A methionine in the tail of ThiS, a thiamine biosynthesis protein from Gammaproteobacteria, offers a binder a long, flexible, oily side chain. The binder here is an antibody Fv, with residues numbered sequentially along each chain. Every structure and binding outcome below is computed rather than measured.

Target: MNIFLNGQKIDTKSQTLKDLLLEQSFDIKCIATAINSDFMPRKAYETKVLEENMHIEVVSPMQRG

Starting design: VH: QVQLVQSGAEVKKPGASVKVSCKAFGYTFLMYAIHWVRQAPGQGLEWVGWIQPVFDETNYAQKFQGRVTMTRDTSISTAYMELSRLRSDDTAVYYCARIFRTGRRNIGLAYWGQGTMVTVSS VL: DIQMTQSPSSVSASVGDRVTIACRASQSISNYLNWYQQRPGKAPQLLIYAASSLFSGVPSRFSGSGSGTDFTLTINSLQPEDFATYYCQQFYRYTLTFGGGTKLEIK

Modelled complex:
């Protein structure tokens, strides 16, 4: 399925937000995420089901601001 | 649509402090850094620093270390910049701006507030 | 700190002209170079990011090039609305630095 990660189109076989974040090599203990402009708490990563054309935003600490 | 609305003009005496606010609309406030950039009359742009609201993480230009504090109130989607021990050469328009992001990278300052004039005079 | 040097500091040109503005970084910044336009009395506006990518809504007469330390903004076929001040800006690591600006005036 196709999703948008920080504005980049990604073709993924992942079905949950957690699986996508791991596939993309994010350190899930340290990041913050939002889906379609809704903040996504870390506890929801495992159960949040991905849908076609979701807009997913990810930010890490100590990255260029 | 992204919009940043800043507090009104300030007049201060040398030695005082000023706190400028920047209220964000039309995006997820937590997920984007807010930068502060100033411009003295007739001069170029000078970066002051940034705050990442979700982590309350800040980074200041070395020139302002020890004089600037950037904070936010996530409940009202507002960022603040406080500059202390003001002097006449701090007279400038102070802008807040939101980062633009693509892929894994924060890129540049795509959305700007209207600016806040801060005048420091005896 | 990474210093950004812009040249020229000002340029006079006519509508229809081609103008080139240079920006040099004191060390390599790869392609982490942005260009801004600032009209008098207005906040800056992002024109170009990542050295050569046009921001949304920016006319194709604007182009950017360069990598490493030497960068160029080119404006083909100047329009009346292009008379403004232009800033380059690096965001290579955790800090930003602006160039000194280039004022583009109508001849």
């Amino acid at each position: 399925m196709n999703i948008f990660l920080n504005g980049q189109k990604i073709d993924t076989k992942s079905q949950t937000l957690k699986d996508l974040l791991l596939e993309q090599s994010f350190d899930i203990k340290c990041i913050a995420t939002a889906i379609n402009s809704d903040f996504m708490p870390r506890k929801a990563y495992e159960t949040k089901v991905l849908e076609e054309n979701m807009h997913i935003e990810v930010v890490s600490p100590m990255q260029r601001g | 649509q992204v919009q940043l609305v800043q507090s009104g003009a300030e007049v201060k005496k040398p030695g005082a402090s000023v706190k400028v606010s920047c209220k964000a609309f039309g995006y997820t406030f937590l997920m984007y850094a807010i930068h502060w950039v100033r411009q003295a009359p007739g001069q170029g742009l000078e970066w002051v620093g940034w705050i990442q609201p979700v982590f309350d993480e800040t980074n200041y230009a070395q020139k302002f270390q020890g004089r600037v504090t950037m904070t936010r109130d996530t409940s009202i989607s507002t960022a603040y910049m406080e500059l202390s021990r003001l002097r006449s050469d701090d007279t400038a328009v102070y802008y807040c701006a939101r980062i633009f992001r693509t892929g894994r990278r924060n890129i540049g300052l795509a959305y700007w507030g209207q600016g806040t004039m801060v005048t420091v005079s005896s | 700190d990474i210093q950004m040097t812009q040249s020229p500091s000002s340029v006079s040109a006519s509508v229809g002209d081609r103008v080139t503005i240079a920006c040099r970084a004191s060390q390599s910044i790869s392609n982490y170079l942005n260009w801004y336009q600032q009209r008098p009395g207005k906040a800056p506006q992002l024109l170009i990011y990542a050295a050569s990518s046009l921001f949304s809504g920016v006319p194709s007469r604007f182009s950017g090039s360069g990598s490493g330390t030497d960068f160029t903004l080119t404006i083909n076929s100047l329009q009346p609305e292009d008379f403004a001040t232009y800033y380059c800006q690096q965001f290579y690591r955790y800090t930003l630095t602006f160039g000194g600006g280039t004022k583009l005036e109508i001849k």

## Mutant 1

Heavy F55 rests against target I31, A32, V59, S60 and P61, heavy G103 hydrogen-bonds through its backbone to target N6, and heavy R105 sits near the like-charged target R64. Would heavy F55N+G103L+R105Q be a stronger or a weaker candidate?

Far weaker, the prediction suggests. No reliable pose emerges. Losing the ring or crowding the glycine's position may outweigh any relief from repulsion.

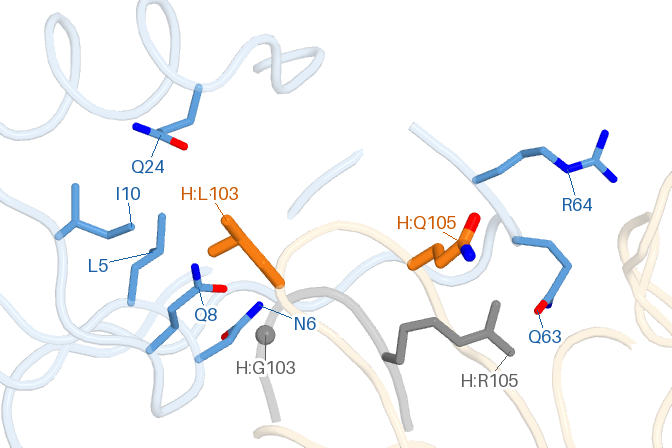
Heavy G103L+R105Q appears near target N6, Q8 and R64, with old side chains gray, new ones orange and target residues blue. The close-ups each come from a single predicted structure, whose polar contacts are dashed; the description keeps to bonds found in a majority of the models.

## Mutant 2

Heavy M31 nestles among target A32 to A34, F39 and E57 to V59. Heavy E57 meets target P61 and M62, and heavy R104 meets target Q24 and F26. Does heavy M31N+E57V+R104M raise predicted binding?

It lowers it sharply, and the model cannot place the antibody. Asparagine may suit that largely nonpolar patch poorly, though the other changes also remove hydrogen-bonding groups.

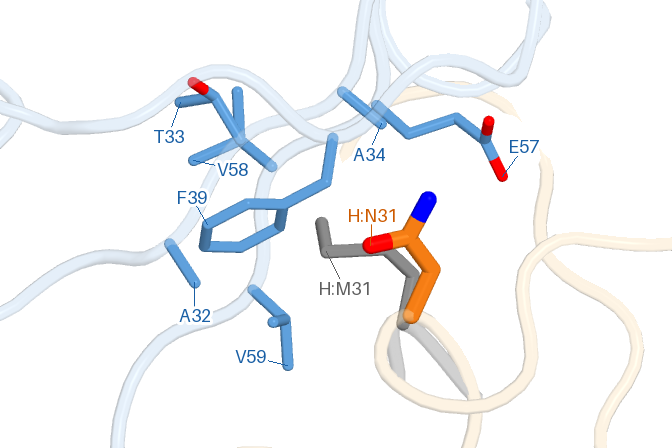
Heavy M31N is laid onto the earlier pose near target A34, F39 and V59.

## Mutant 3

Heavy I99 grazes target G65, light F55 has no steady contact, and light F91 leans on target R64 and G65. Is heavy I99V + light F55Y+F91N predicted to strengthen or weaken binding?

Neither; predicted binding stays about the same. Heavy V99 settles against target G65, while light N91 only brushes target R64. The ring at light 91 may be dispensable.

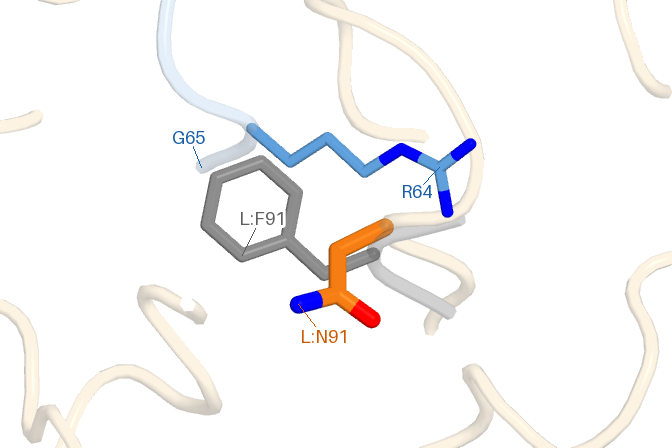
Light F91N is shown with target R64 and G65.

## Mutant 4

Heavy M31 covers the patch around target A34, light F91 touches the tail's tip, and light Y94 contacts target M62 and Q63. Would you regret ordering heavy M31L + light F91D+Y94S?

Not really; computed binding is essentially unchanged. Leucine keeps the patch except target V58, while both light positions lose steady contact. Another hydrophobic side chain seems acceptable at heavy 31.

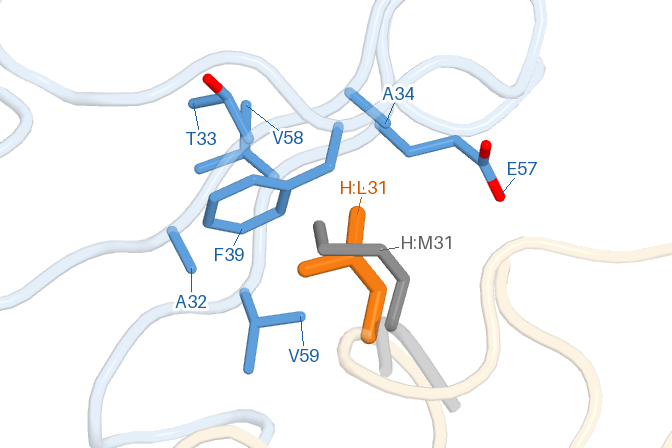
Heavy M31L is shown among target A32, A34, F39 and V59.

## Mutant 5

Heavy N106 hydrogen-bonds to the backbone of target R64 and G65, the residues that light F91 also touches. Would heavy N106D + light F91D be a stronger or a weaker candidate?

Stronger, by prediction, and both changes carry forward. Heavy D106 only skims target V59, and light D91 has no steady partner. Elsewhere, heavy W50, E57 and R101 gain contacts with target M62, Q63 and V59, respectively. The tail may settle more favorably, but neither change can claim the credit alone.

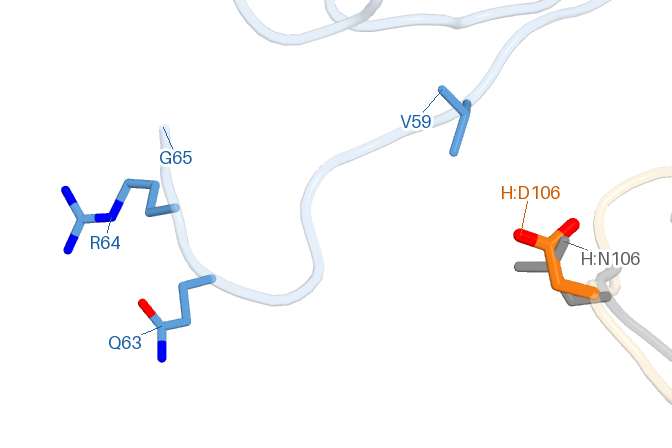
Heavy N106D is shown with target V59, Q63, R64 and G65.

## Mutant 6

In the best design so far, heavy T28 hydrogen-bonds to the backbone of target S37, and heavy Y32 to target E57. Does heavy T28D+Y32H raise modelled binding?

No, it falls steeply, with no trustworthy pose. Disturbing both bonds, or bringing an acid near target D38, could be responsible.

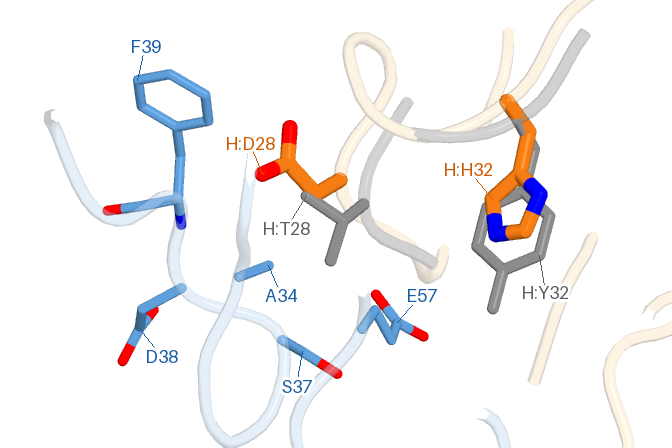
Heavy T28D+Y32H is overlaid on the earlier pose near target S37, D38 and E57.

## Mutant 7

Heavy F55 covers the surface around target I31 and P61, while heavy R104 reaches target Q24 and F26. Is heavy F55Y+R104V predicted to strengthen or weaken binding?

It is predicted to weaken it greatly. The pose shifts: heavy Y55 meets target F39 and R42, and heavy V104 meets target L5, N6 and F26. The added hydroxyl may fit the original site poorly, or arginine's bond to target Q24 may be missed.

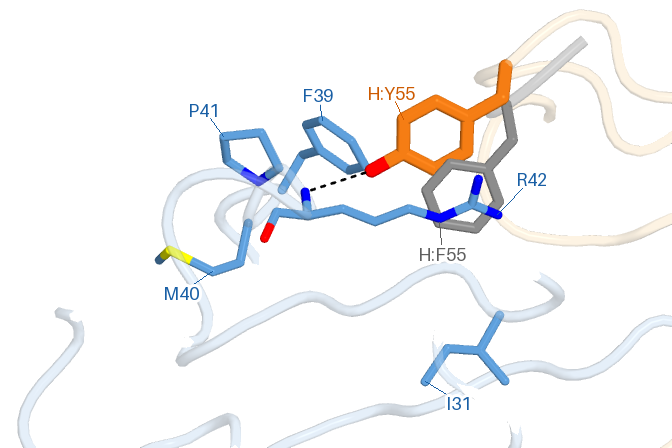
Heavy F55Y is shown near target F39 and R42, with the old binder laid onto the new pose.

## Mutant 8

Heavy T102 grazes target N6, heavy G103 bonds to it, and heavy F55 lies against target I31 and V59. Would you regret ordering heavy F55D+T102Y+G103S?

Probably; predicted binding gets much worse, and no dependable complex forms. Burying a charge on a nonpolar surface is a plausible cost, as is losing glycine's flexibility.

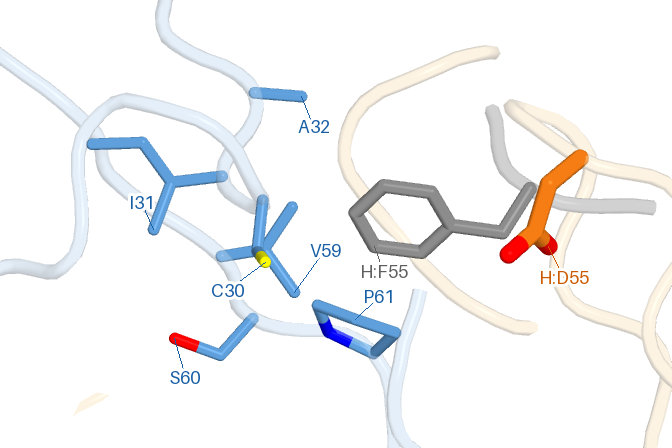
Heavy F55D is laid onto the earlier pose near target I31, V59 and P61.

## Mutant 9

Light Y94 rests on target M62, heavy F55 on the neighboring target P61, and heavy G103 pairs with target N6. Would heavy F55L+G103D + light Y94T be a stronger or a weaker candidate?

Much weaker in the model, which finds no convincing pose. Leucine may be a poor substitute for the ring, but the accompanying changes cloud that inference.

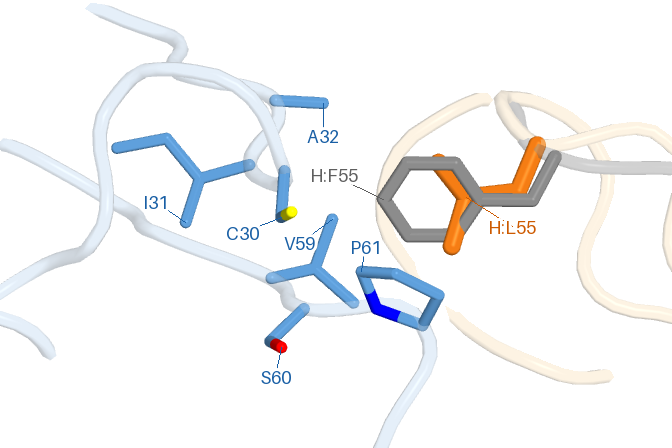
Heavy F55L is shown with target I31, A32, V59 and P61.

## Mutant 10

Heavy M31 occupies the patch around target A34, and heavy G103 lies backbone to backbone with target N6. Does heavy M31R+G103F raise predicted binding?

It drops a long way, leaving the pose uncertain. Charge on an oily patch and bulk at a close backbone contact are both likely liabilities.

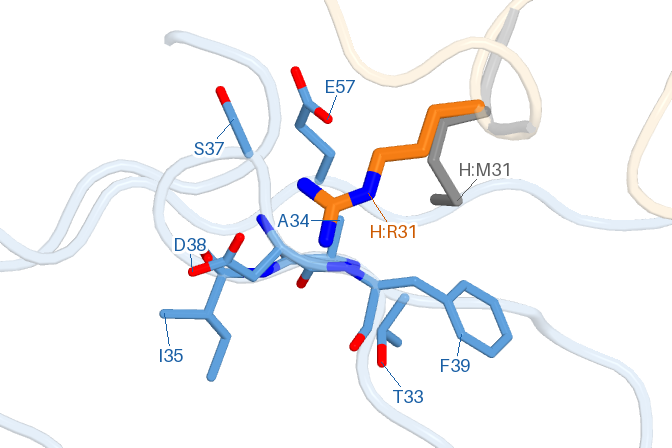
Heavy M31R is overlaid on the earlier pose near target A34, F39 and E57.

## Mutant 11

Heavy Y32 presses on and bonds to target E57, heavy W50 touches target M62, and heavy V54 touches target A32 and F39. Is heavy Y32H+W50E+V54L predicted to strengthen or weaken binding?

It is predicted to weaken it. Histidine keeps only the hydrogen bond, glutamate still meets target M62, and leucine merely grazes target A32 and V59. Looser packing seems the likely cause, since heavy L30 also loses target F39.

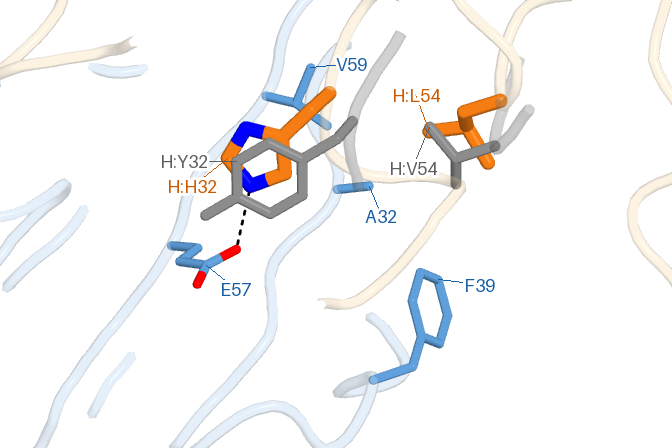
Heavy V54L+Y32H is shown with target A32, F39, E57 and V59.

## Mutant 12

Heavy T28 bonds to the backbone of target S37, heavy E57 to that of target M62 and Q63, and light F55 has no steady partner. Would you regret ordering heavy T28A+E57Q + light F55Q?

No, predicted binding improves, making this the best design so far. Alanine still touches target S37, and glutamine keeps the bond to target M62. Heavy N59 gains contact with target M62, and light Y94 bonds to the backbone of target Q63. These gains may outweigh the lost bonds.

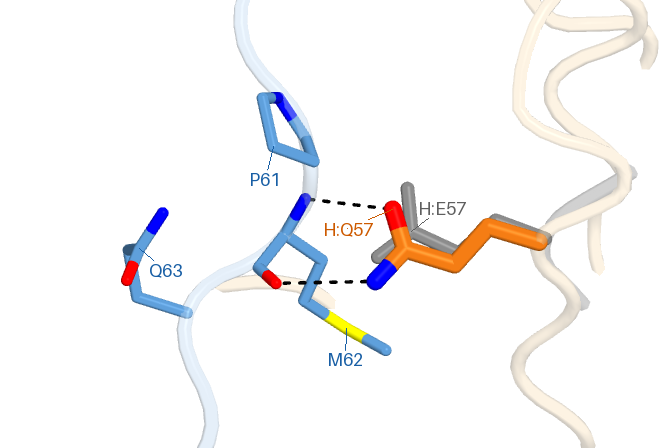
Heavy E57Q is shown with target P61, M62 and Q63.

## Mutant 13

Heavy Q52 scarcely reaches target V59, and heavy T102 just brushes target N6. Would heavy Q52I+T102I be a stronger or a weaker candidate?

Stronger, the model suggests, and both changes stay. Heavy I52 lightly touches target V59, S60 and M62, while heavy I102 rests against target Q8. Extra nonpolar contact at either position may help.

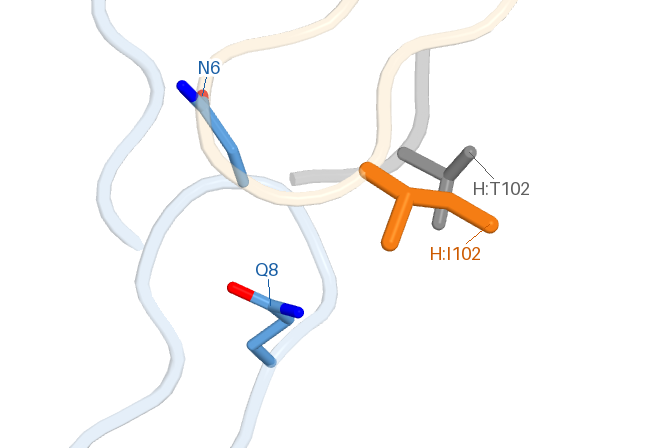
Heavy T102I is shown with target N6 and Q8.

## Mutant 14

Neither heavy A33 nor heavy F100 steadily contacts the target in the best design so far. Does heavy A33E+F100I raise computed binding?

No, it lowers it greatly. Glutamate grazes target M62, which heavy N59 loses, and isoleucine finds no steady partner. These small differences hardly explain the drop; a buried charge or disturbed loop support might.

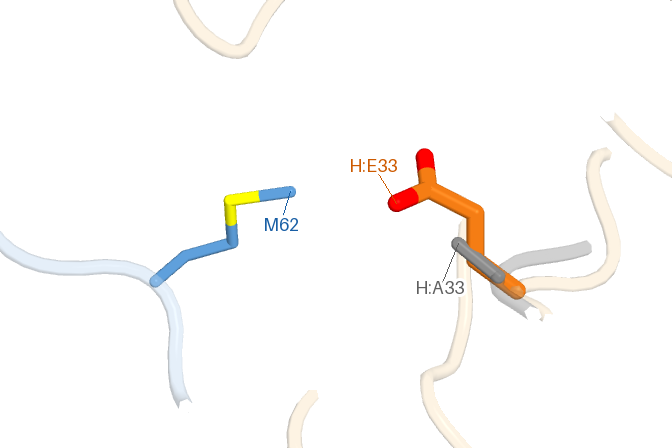
Heavy A33E is shown with target M62.

## Mutant 15

Heavy R101 spans target N6 and V59, and heavy F55 also leans on target V59 and its neighbors. Is heavy F55I+R101K predicted to strengthen or weaken binding?

It is predicted to weaken it severely, with no credible pose. Hydrophobicity and charge are both preserved, so shape probably matters at one or both positions.

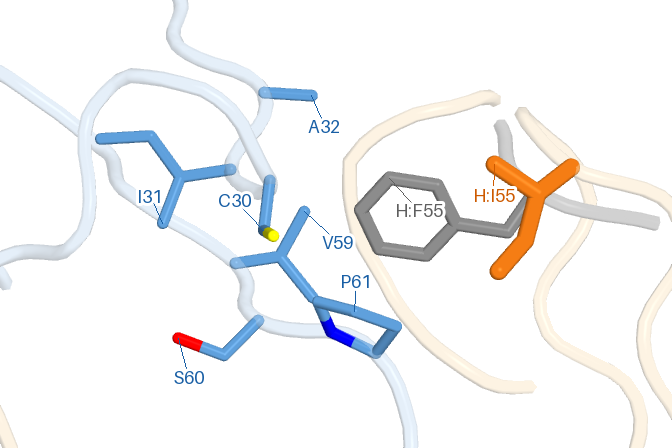
Heavy F55I is laid onto the earlier pose near target I31, V59 and P61.

## Mutant 16

Heavy A33 lacks a steady contact, and heavy I52 skims target V59, S60 and M62. Would you regret ordering heavy A33E+I52L?

Probably; expected binding gets far worse. Glutamate forms a salt bridge with target R64 and leucine meets target V59, but heavy N59 loses target M62 and light Y94 loses its bond to target Q63. Both mutants carrying heavy A33E fare badly, suggesting that glutamate there unsettles the tail.

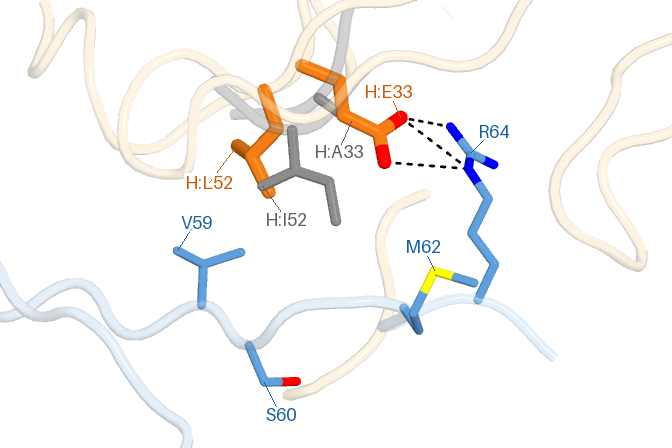
Heavy I52L+A33E is shown with target V59, S60, M62 and R64.

## What the predictions favor

The overall best is mutant 13, which carries heavy T28A+Q52I+E57Q+T102I+N106D + light F55Q+F91D and is predicted to bind far better than the start.

Final design: VH: QVQLVQSGAEVKKPGASVKVSCKAFGYAFLMYAIHWVRQAPGQGLEWVGWIIPVFDQTNYAQKFQGRVTMTRDTSISTAYMELSRLRSDDTAVYYCARIFRIGRRDIGLAYWGQGTMVTVSS VL: DIQMTQSPSSVSASVGDRVTIACRASQSISNYLNWYQQRPGKAPQLLIYAASSLQSGVPSRFSGSGSGTDFTLTINSLQPEDFATYYCQQDYRYTLTFGGGTKLEIK

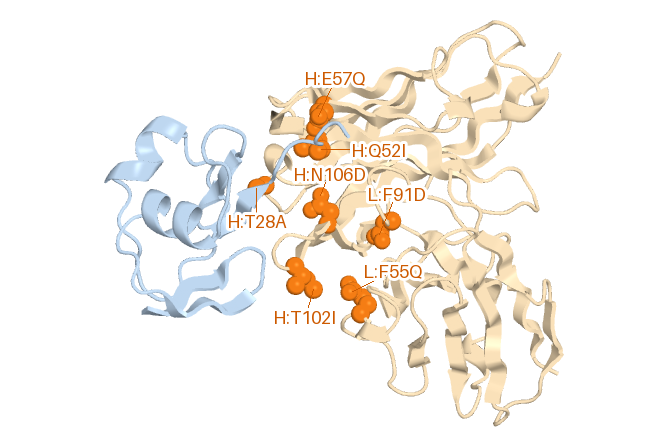
The final complex shows the target in pale blue, the binder in pale orange and side chains that differ from the start as orange spheres.

The predictions favor a hydrophobic center: methionine, or perhaps leucine, at heavy 31 against target A32 to A34, and phenylalanine at heavy 55 against target I31 and V59 to P61. Around it, they favor heavy G103 pairing with target N6, heavy Y32 bonding to target E57, and arginines at heavy 101 and 104 reaching target V59 and Q24.

Isoleucines at heavy 52 and 102 suit the model, as does surrounding target M62 with heavy W50, Q57 and N59 and light Y94. Gripping target R64 and G65 appears unnecessary.

Because changes come in groups, these preferences remain inferences. The predictions argue against replacing heavy F55 or G103, putting polar or charged side chains at heavy 31, and placing glutamate at heavy 33, even for a salt bridge.